# Binding a Knr4/Smi1-like protein from Paenibacillus

The binder covers a surface of helices, loops and a short stretch of strand on a Knr4/Smi1-like domain-containing protein from Paenibacillus sp. FSL H8-0548. All structures and binding effects here come from computation, with no experiment behind them.

Target: MSLSELLSCLNALKIRLNQSDEKVILVQMEKGDLSRKTFSFNPPADTGMIHDFFKENNWNVPEDYAQFLREHDGATLFEDPKNGGGLELLSLKHILPYINDYGYMFPDHCYPIGFYNAAILMIDSEESKKSSEYMFWQSCYDKHDEKLNLRMNFETWFDLFIVSQGSEYWLWPTFKPPL

Starting 72-residue minibinder: MTGEELLEEFEELYEENGNMAQVALELGRKYFRSGDPDEVELVAQMLELYHQARASGNEEIFIEILEESFSR

Predicted complex (target, then binder):
Amino acid sequence: MSLSELLSCLNALKIRLNQSDEKVILVQMEKGDLSRKTFSFNPPADTGMIHDFFKENNWNVPEDYAQFLREHDGATLFEDPKNGGGLELLSLKHILPYINDYGYMFPDHCYPIGFYNAAILMIDSEESKKSSEYMFWQSCYDKHDEKLNLRMNFETWFDLFIVSQGSEYWLWPTFKPPL
Amino acid sequence: MTGEELLEEFEELYEENGNMAQVALELGRKYFRSGDPDEVELVAQMLELYHQARASGNEEIFIEILEESFSR
Repeated sequence: MSLSELLSCLNALKIRLNQSDEKVILVQMEKGDLSRKTFSFNPPADTGMIHDFFKENNWNVPEDYAQFLREHDGATLFEDPKNGGGLELLSLKHILPYINDYGYMFPDHCYPIGFYNAAILMIDSEESKKSSEYMFWQSCYDKHDEKLNLRMNFETWFDLFIVSQGSEYWLWPTFKPPL
Repeated sequence: MTGEELLEEFEELYEENGNMAQVALELGRKYFRSGDPDEVELVAQMLELYHQARASGNEEIFIEILEESFSR
């Protein structure tokens, strides 16, 4: 049985974590500092609940993102065990509350899926019906029409985020999506 | 896979591509997914060196650092 690229990446990450005594990965940060990072993964979302949630909100859920939700209804990636932070991939129950809190940033066709460094990672539901380039990013300090198209799907974004050890690689001047 | 073999693959792709960030990330994707602990560790070390080079403000030193670390 072949695994998707998403599941292969997730499995490889879990193997690396299981080889650590405390499920900690030591990461050299972009500023050169070494930092201990932890990960937490929620239990799977029920397939029926995924379907109902997106249908009730009149949103499309791309298959690769739905596949992640079937593995984990949310996660926290590269969290500092002392200071917190890390990238939060939202559980389904937190998506609507996030919109309520940051709604001035969202057109109706976008929904948040993650939060990192005072920025929101989101999926454009309408774009996800047309192409694989549906991931967007926006700083909480930007105006609502200044979201950045990452030019990739969730699977590719996640894969590169893990490989880059939690870097905001999409902001690197030399980065050129798609890979 | 050895560090020298990874270095050679990097240099070949970089010569064709000219974008070291893209090459580093693509090699990371390729070998991180293998699940082989030795390969995963080698590419993690490569990406750590890339972060070090970026932190210095001169990512061009990455190739020098990689050669020093992965050559023999």

Each candidate edits the baseline, the best binder so far.

## Binder helices 2 and 3

Problem: Does binding survive alanine 44 to phenylalanine plus glutamate 48 to glutamine intact?

Solution: Yes, predicted binding is about the same. Phe44 rests against target Arg16 and Gln165, which alanine only grazes, while Gln48 loosens the contact with target Gln28. These effects may cancel, and the baseline stays.

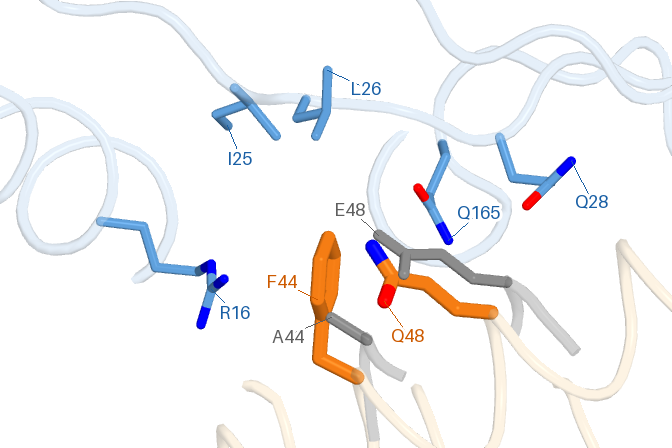
Alanine 44 to phenylalanine and glutamate 48 to glutamine near target Arg16, Gln28 and Gln165, with old side chains gray, new ones orange and target residues blue. Here and below, any dashes link polar atoms that lie close in one sampled model; the text goes by what most predictions agree on, which may be fewer bonds.

Problem: Do leucine 25 to aspartate and alanine 55 to leucine compromise binding?

Solution: Yes, severely in the prediction, which cannot place the binder reliably. Originally, Leu25 lies against target Ser164, Trp172 and Phe175, and Ala55 against target Lys31. Burying a charge beside aromatic rings is probably costly, though either edit could be responsible.

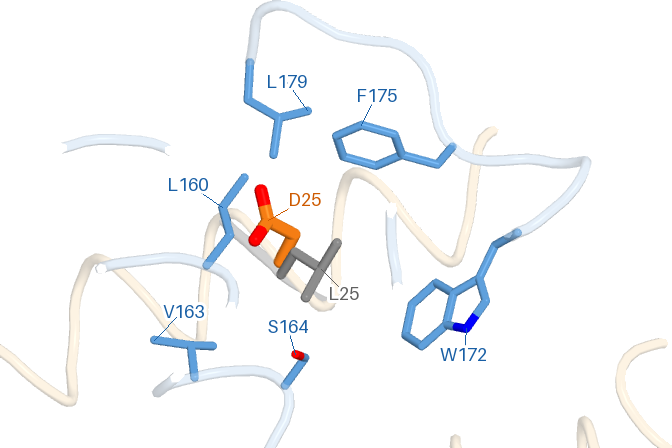
Leucine 25 to aspartate, overlaid on the earlier pose, near target Ser164, Trp172 and Phe175.

Problem: Is it true that alanine 21 to tyrosine would leave binding unaffected?

Solution: No, predicted binding drops sharply, and no dependable pose emerges. Ala21 sits against target Trp172, apparently without room for a large ring.

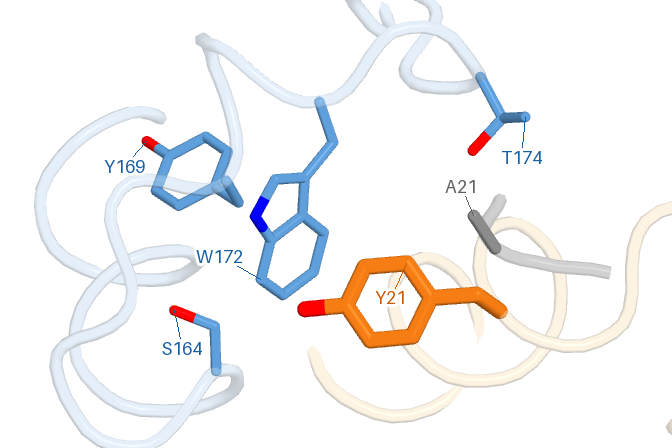
Alanine 21 to tyrosine near target Tyr169, Trp172 and Thr174.

Problem: Is leucine 47 to methionine likely to harm binding?

Solution: No, a large benefit is predicted, and this becomes the baseline. Leucine touches target Val163, whereas methionine meets target Ser164, and binder Leu25 gains contact with target Tyr169. The flexible, unbranched chain may let the helices settle better, though these small shifts hardly explain so large a gain.

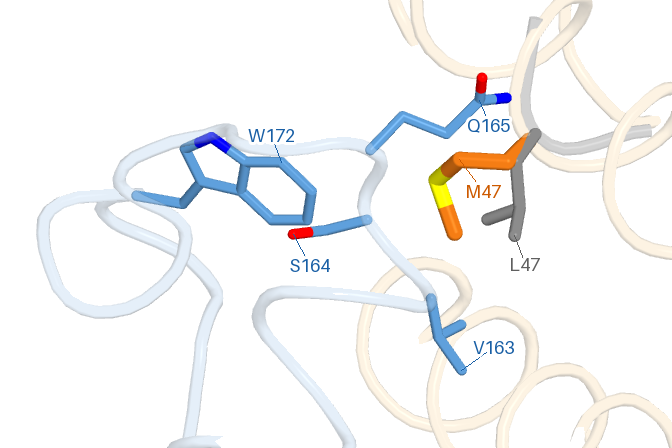
Leucine 47 to methionine near target Val163, Ser164 and Gln165.

Problem: Does binding survive asparagine 19 to serine plus histidine 51 to serine intact?

Solution: No, it is predicted to weaken greatly. Asn19 hydrogen-bonds to the target backbone at Thr174. His51 does so at Ser164, while touching target Met29, Glu30 and Trp172. The serines, presumably too short, make neither bond, but their separate costs are unknown.

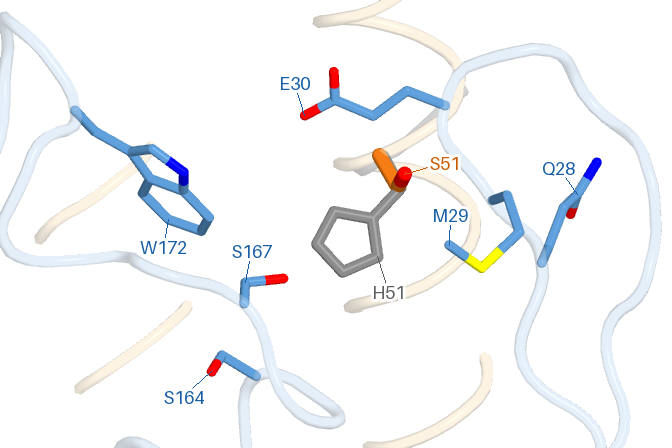
Histidine 51 to serine near target Met29, Glu30, Ser164 and Trp172.

## The target's helical face and its borders

Problem: Do phenylalanine 32 to methionine and arginine 54 to lysine compromise binding?

Solution: Yes, modelled binding is weaker. Phe32 fills a hydrophobic patch of target Cys9, Ala12, Leu13, Ile162 and Val163, of which methionine reaches only Ile162 and Val163. Lys54 stays against target Trp172 but lacks arginine's salt bridge to target Glu30. Either loss could matter.

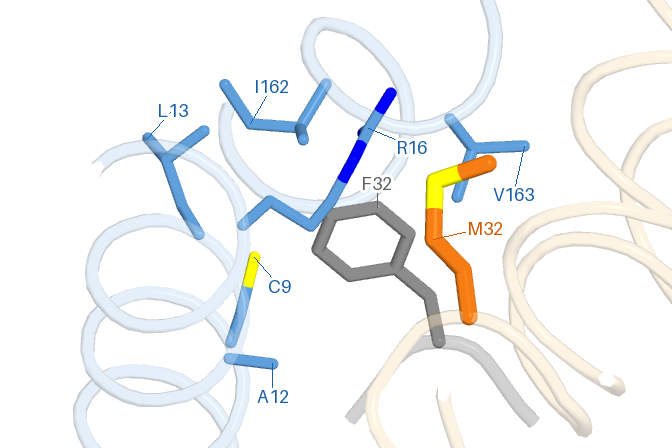
Phenylalanine 32 to methionine near target Cys9, Ala12, Leu13, Ile162 and Val163.

Problem: Would phenylalanine 32 to isoleucine leave binding unaffected?

Solution: No, a steep drop is predicted. Of the target residues around the ring, isoleucine keeps only Val163. Hydrophobicity without reach seems insufficient.

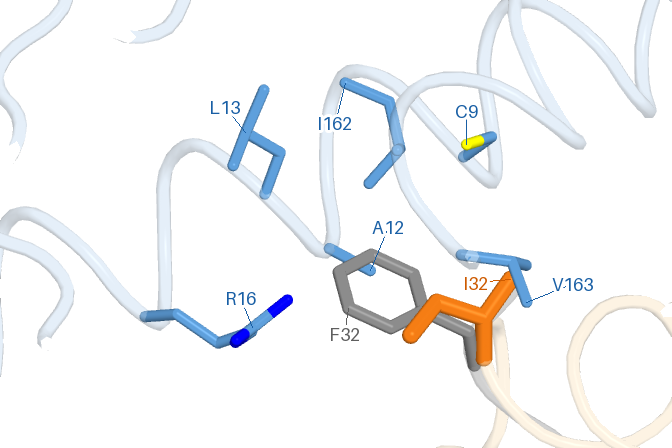
Phenylalanine 32 to isoleucine near target Cys9, Leu13, Ile162 and Val163.

Problem: Is alanine 44 to lysine likely to be harmful?

Solution: Yes, it is predicted to be very harmful. In this baseline, the backbone of Ala44 hydrogen-bonds to target Gln165. Lysine loses that bond and brings a positive charge close to target Arg16. Since the candidate with bulky Phe44 holds up, repulsion is a likelier cause than size.

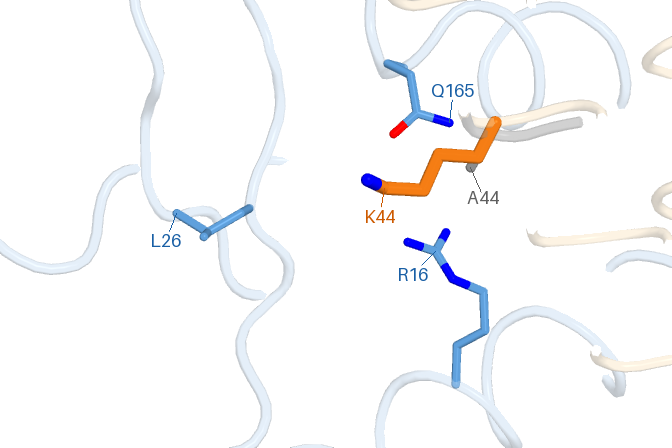
Alanine 44 to lysine near target Arg16, Leu26 and Gln165.

Problem: Does binding survive arginine 29 to glutamine plus arginine 33 to asparagine intact?

Solution: No, computed binding weakens greatly. Arg29 forms salt bridges with target Glu5 and Asp159, and Arg33 with Glu5. Both neutral replacements hydrogen-bond to Asp159, which appears a poor substitute for charge pairing. Neither edit is tested alone.

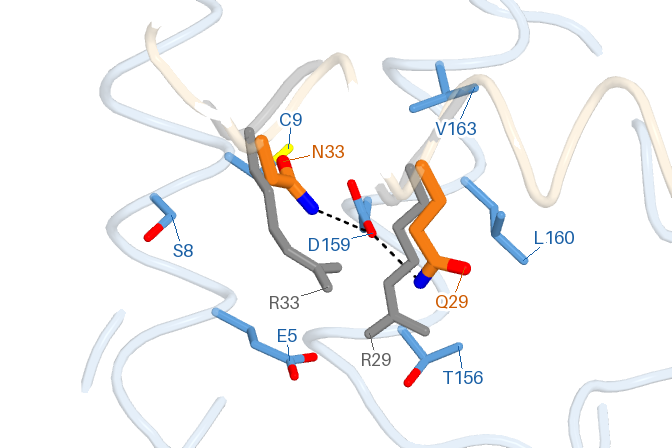
Arginine 29 to glutamine and arginine 33 to asparagine near target Glu5, Thr156 and Asp159.

Problem: Does phenylalanine 32 to alanine compromise binding?

Solution: Yes, heavily in the model. Alanine only brushes target Ala12 and Val163, probably leaving the ring's hydrophobic seat mostly empty.

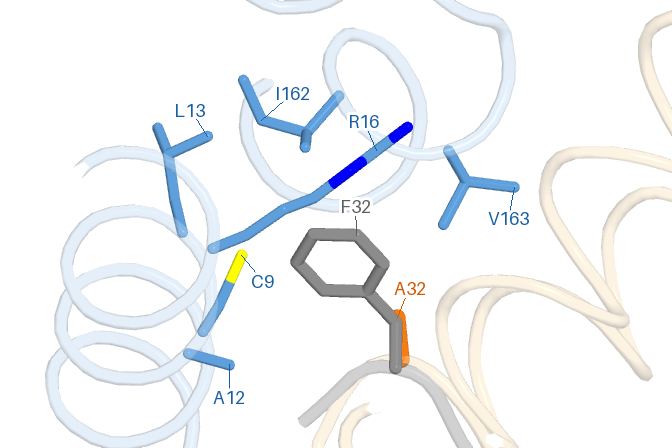
Phenylalanine 32 to alanine near target Ala12, Leu13, Ile162 and Val163.

Problem: Is it true that glutamate 41 to phenylalanine would leave binding unaffected?

Solution: No, binding is expected to drop. Glutamate forms a salt bridge with target Arg16, while phenylalanine finds no lasting partner. This site seems to reward charge over bulk.

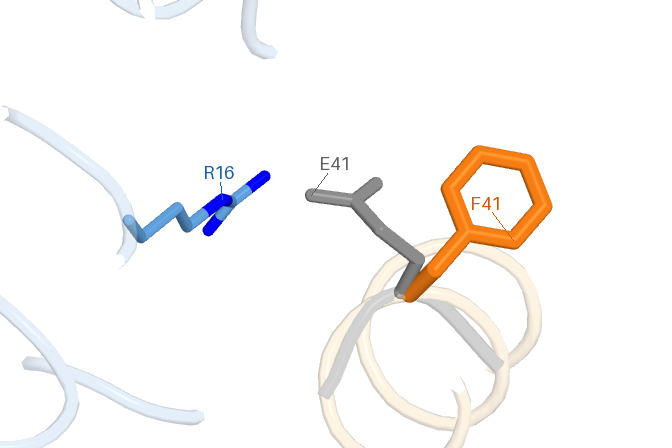
Glutamate 41 to phenylalanine near target Arg16.

## Around the target's aromatic loop and across the interface

Problem: Is leucine 25 to valine likely to be harmful?

Solution: Yes, the predicted harm is large. Valine still touches target Trp172 and Phe175 but trades target Tyr169 for Leu160. Together with the aspartate candidate, this suggests the site needs both leucine's length and its nonpolar character.

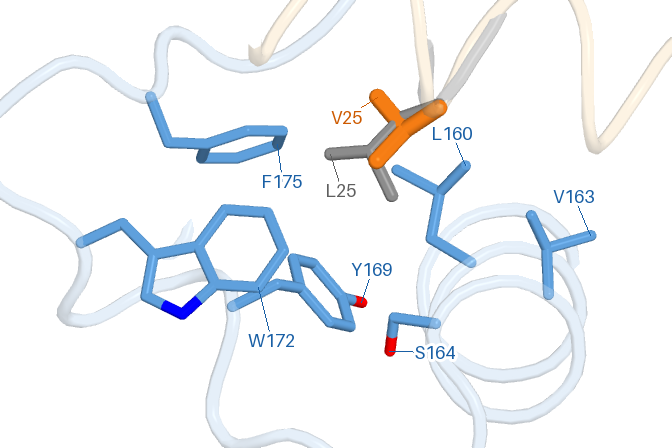
Leucine 25 to valine near target Leu160, Tyr169, Trp172 and Phe175.

Problem: Does binding survive glycine 35 to methionine intact?

Solution: No, it is predicted to weaken sharply. Gly35, in a binder loop, skims target Ala12 and Ile15, and methionine makes no stable contact. Contacts explain little here, but the turn may need glycine's backbone freedom.

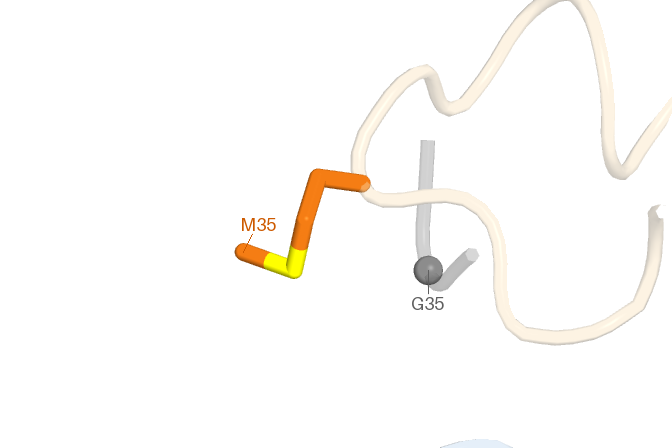
Glycine 35 to methionine, with the old binder overlaid on the new pose and no target residue near enough to draw.

Problem: Do glutamate 48 to serine and tyrosine 50 to phenylalanine compromise binding?

Solution: No, the pair is a predicted improvement and becomes the baseline. Ser48 keeps the contact with target Gln28 and adds a hydrogen bond to target Gln165, which binder Ala44 no longer bonds to. Phe50 lies against target Trp172 as tyrosine does, suggesting the hydroxyl is dispensable. Neither edit can be credited alone.

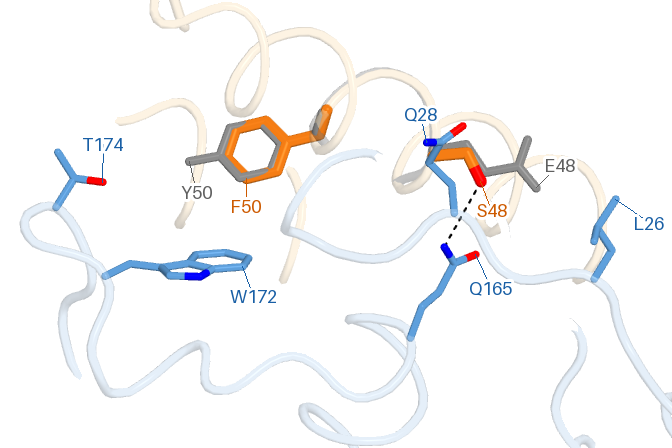
Glutamate 48 to serine and tyrosine 50 to phenylalanine near target Gln28, Gln165 and Trp172.

Problem: On this baseline, would phenylalanine 32 to isoleucine leave binding unaffected?

Solution: No, predicted binding drops. Isoleucine touches target Ile162 and Val163 but loses Cys9, Ala12 and Leu13, and binder Glu41 loses its salt bridge to target Arg16. Again the ring seems necessary to span the patch.

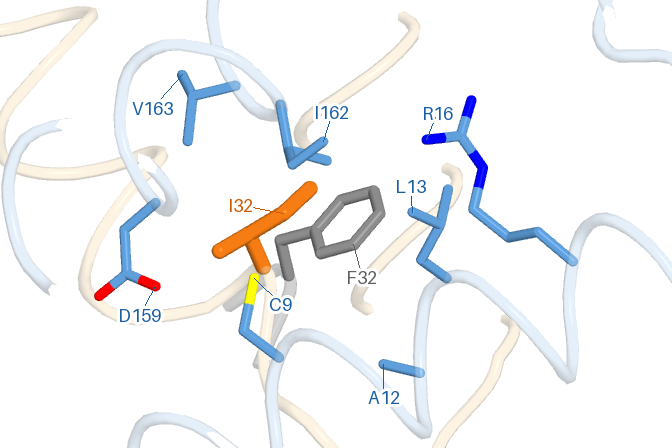
Phenylalanine 32 to isoleucine near target Cys9, Ala12, Leu13, Ile162 and Val163.

## What this target asks of a binder

The best design carries leucine 47 to methionine, glutamate 48 to serine and tyrosine 50 to phenylalanine, and is predicted to bind far better than the start.

Its sequence: MTGEELLEEFEELYEENGNMAQVALELGRKYFRSGDPDEVELVAQMMSLFHQARASGNEEIFIEILEESFSR

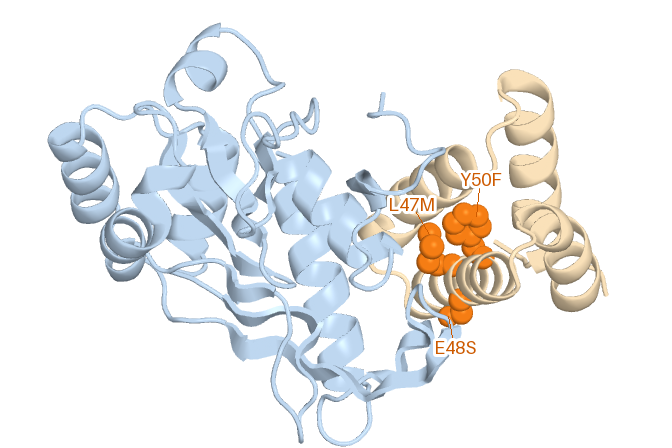
The final complex, with the target pale blue, the binder pale orange and side chains that differ from the start as orange spheres.

The predictions favor two hydrophobic anchors on the binder: Phe32 between the target's helices, and Leu25 against target Trp172 and Phe175. They also favor small Ala21 beside target Trp172, flexible Met47 near target Ser164, and Glu41 facing target Arg16.

Support for the other positions comes from paired edits: binder Arg29 and Arg33 opposite the target's acidic Glu5 and Asp159, binder Asn19 and His51 bonding to the target backbone, and binder Ser48 with Phe50.

The predictions argue against shrinking either anchor, adding bulk at binder position 21, replacing binder Gly35 with methionine, or placing positive charge beside target Arg16.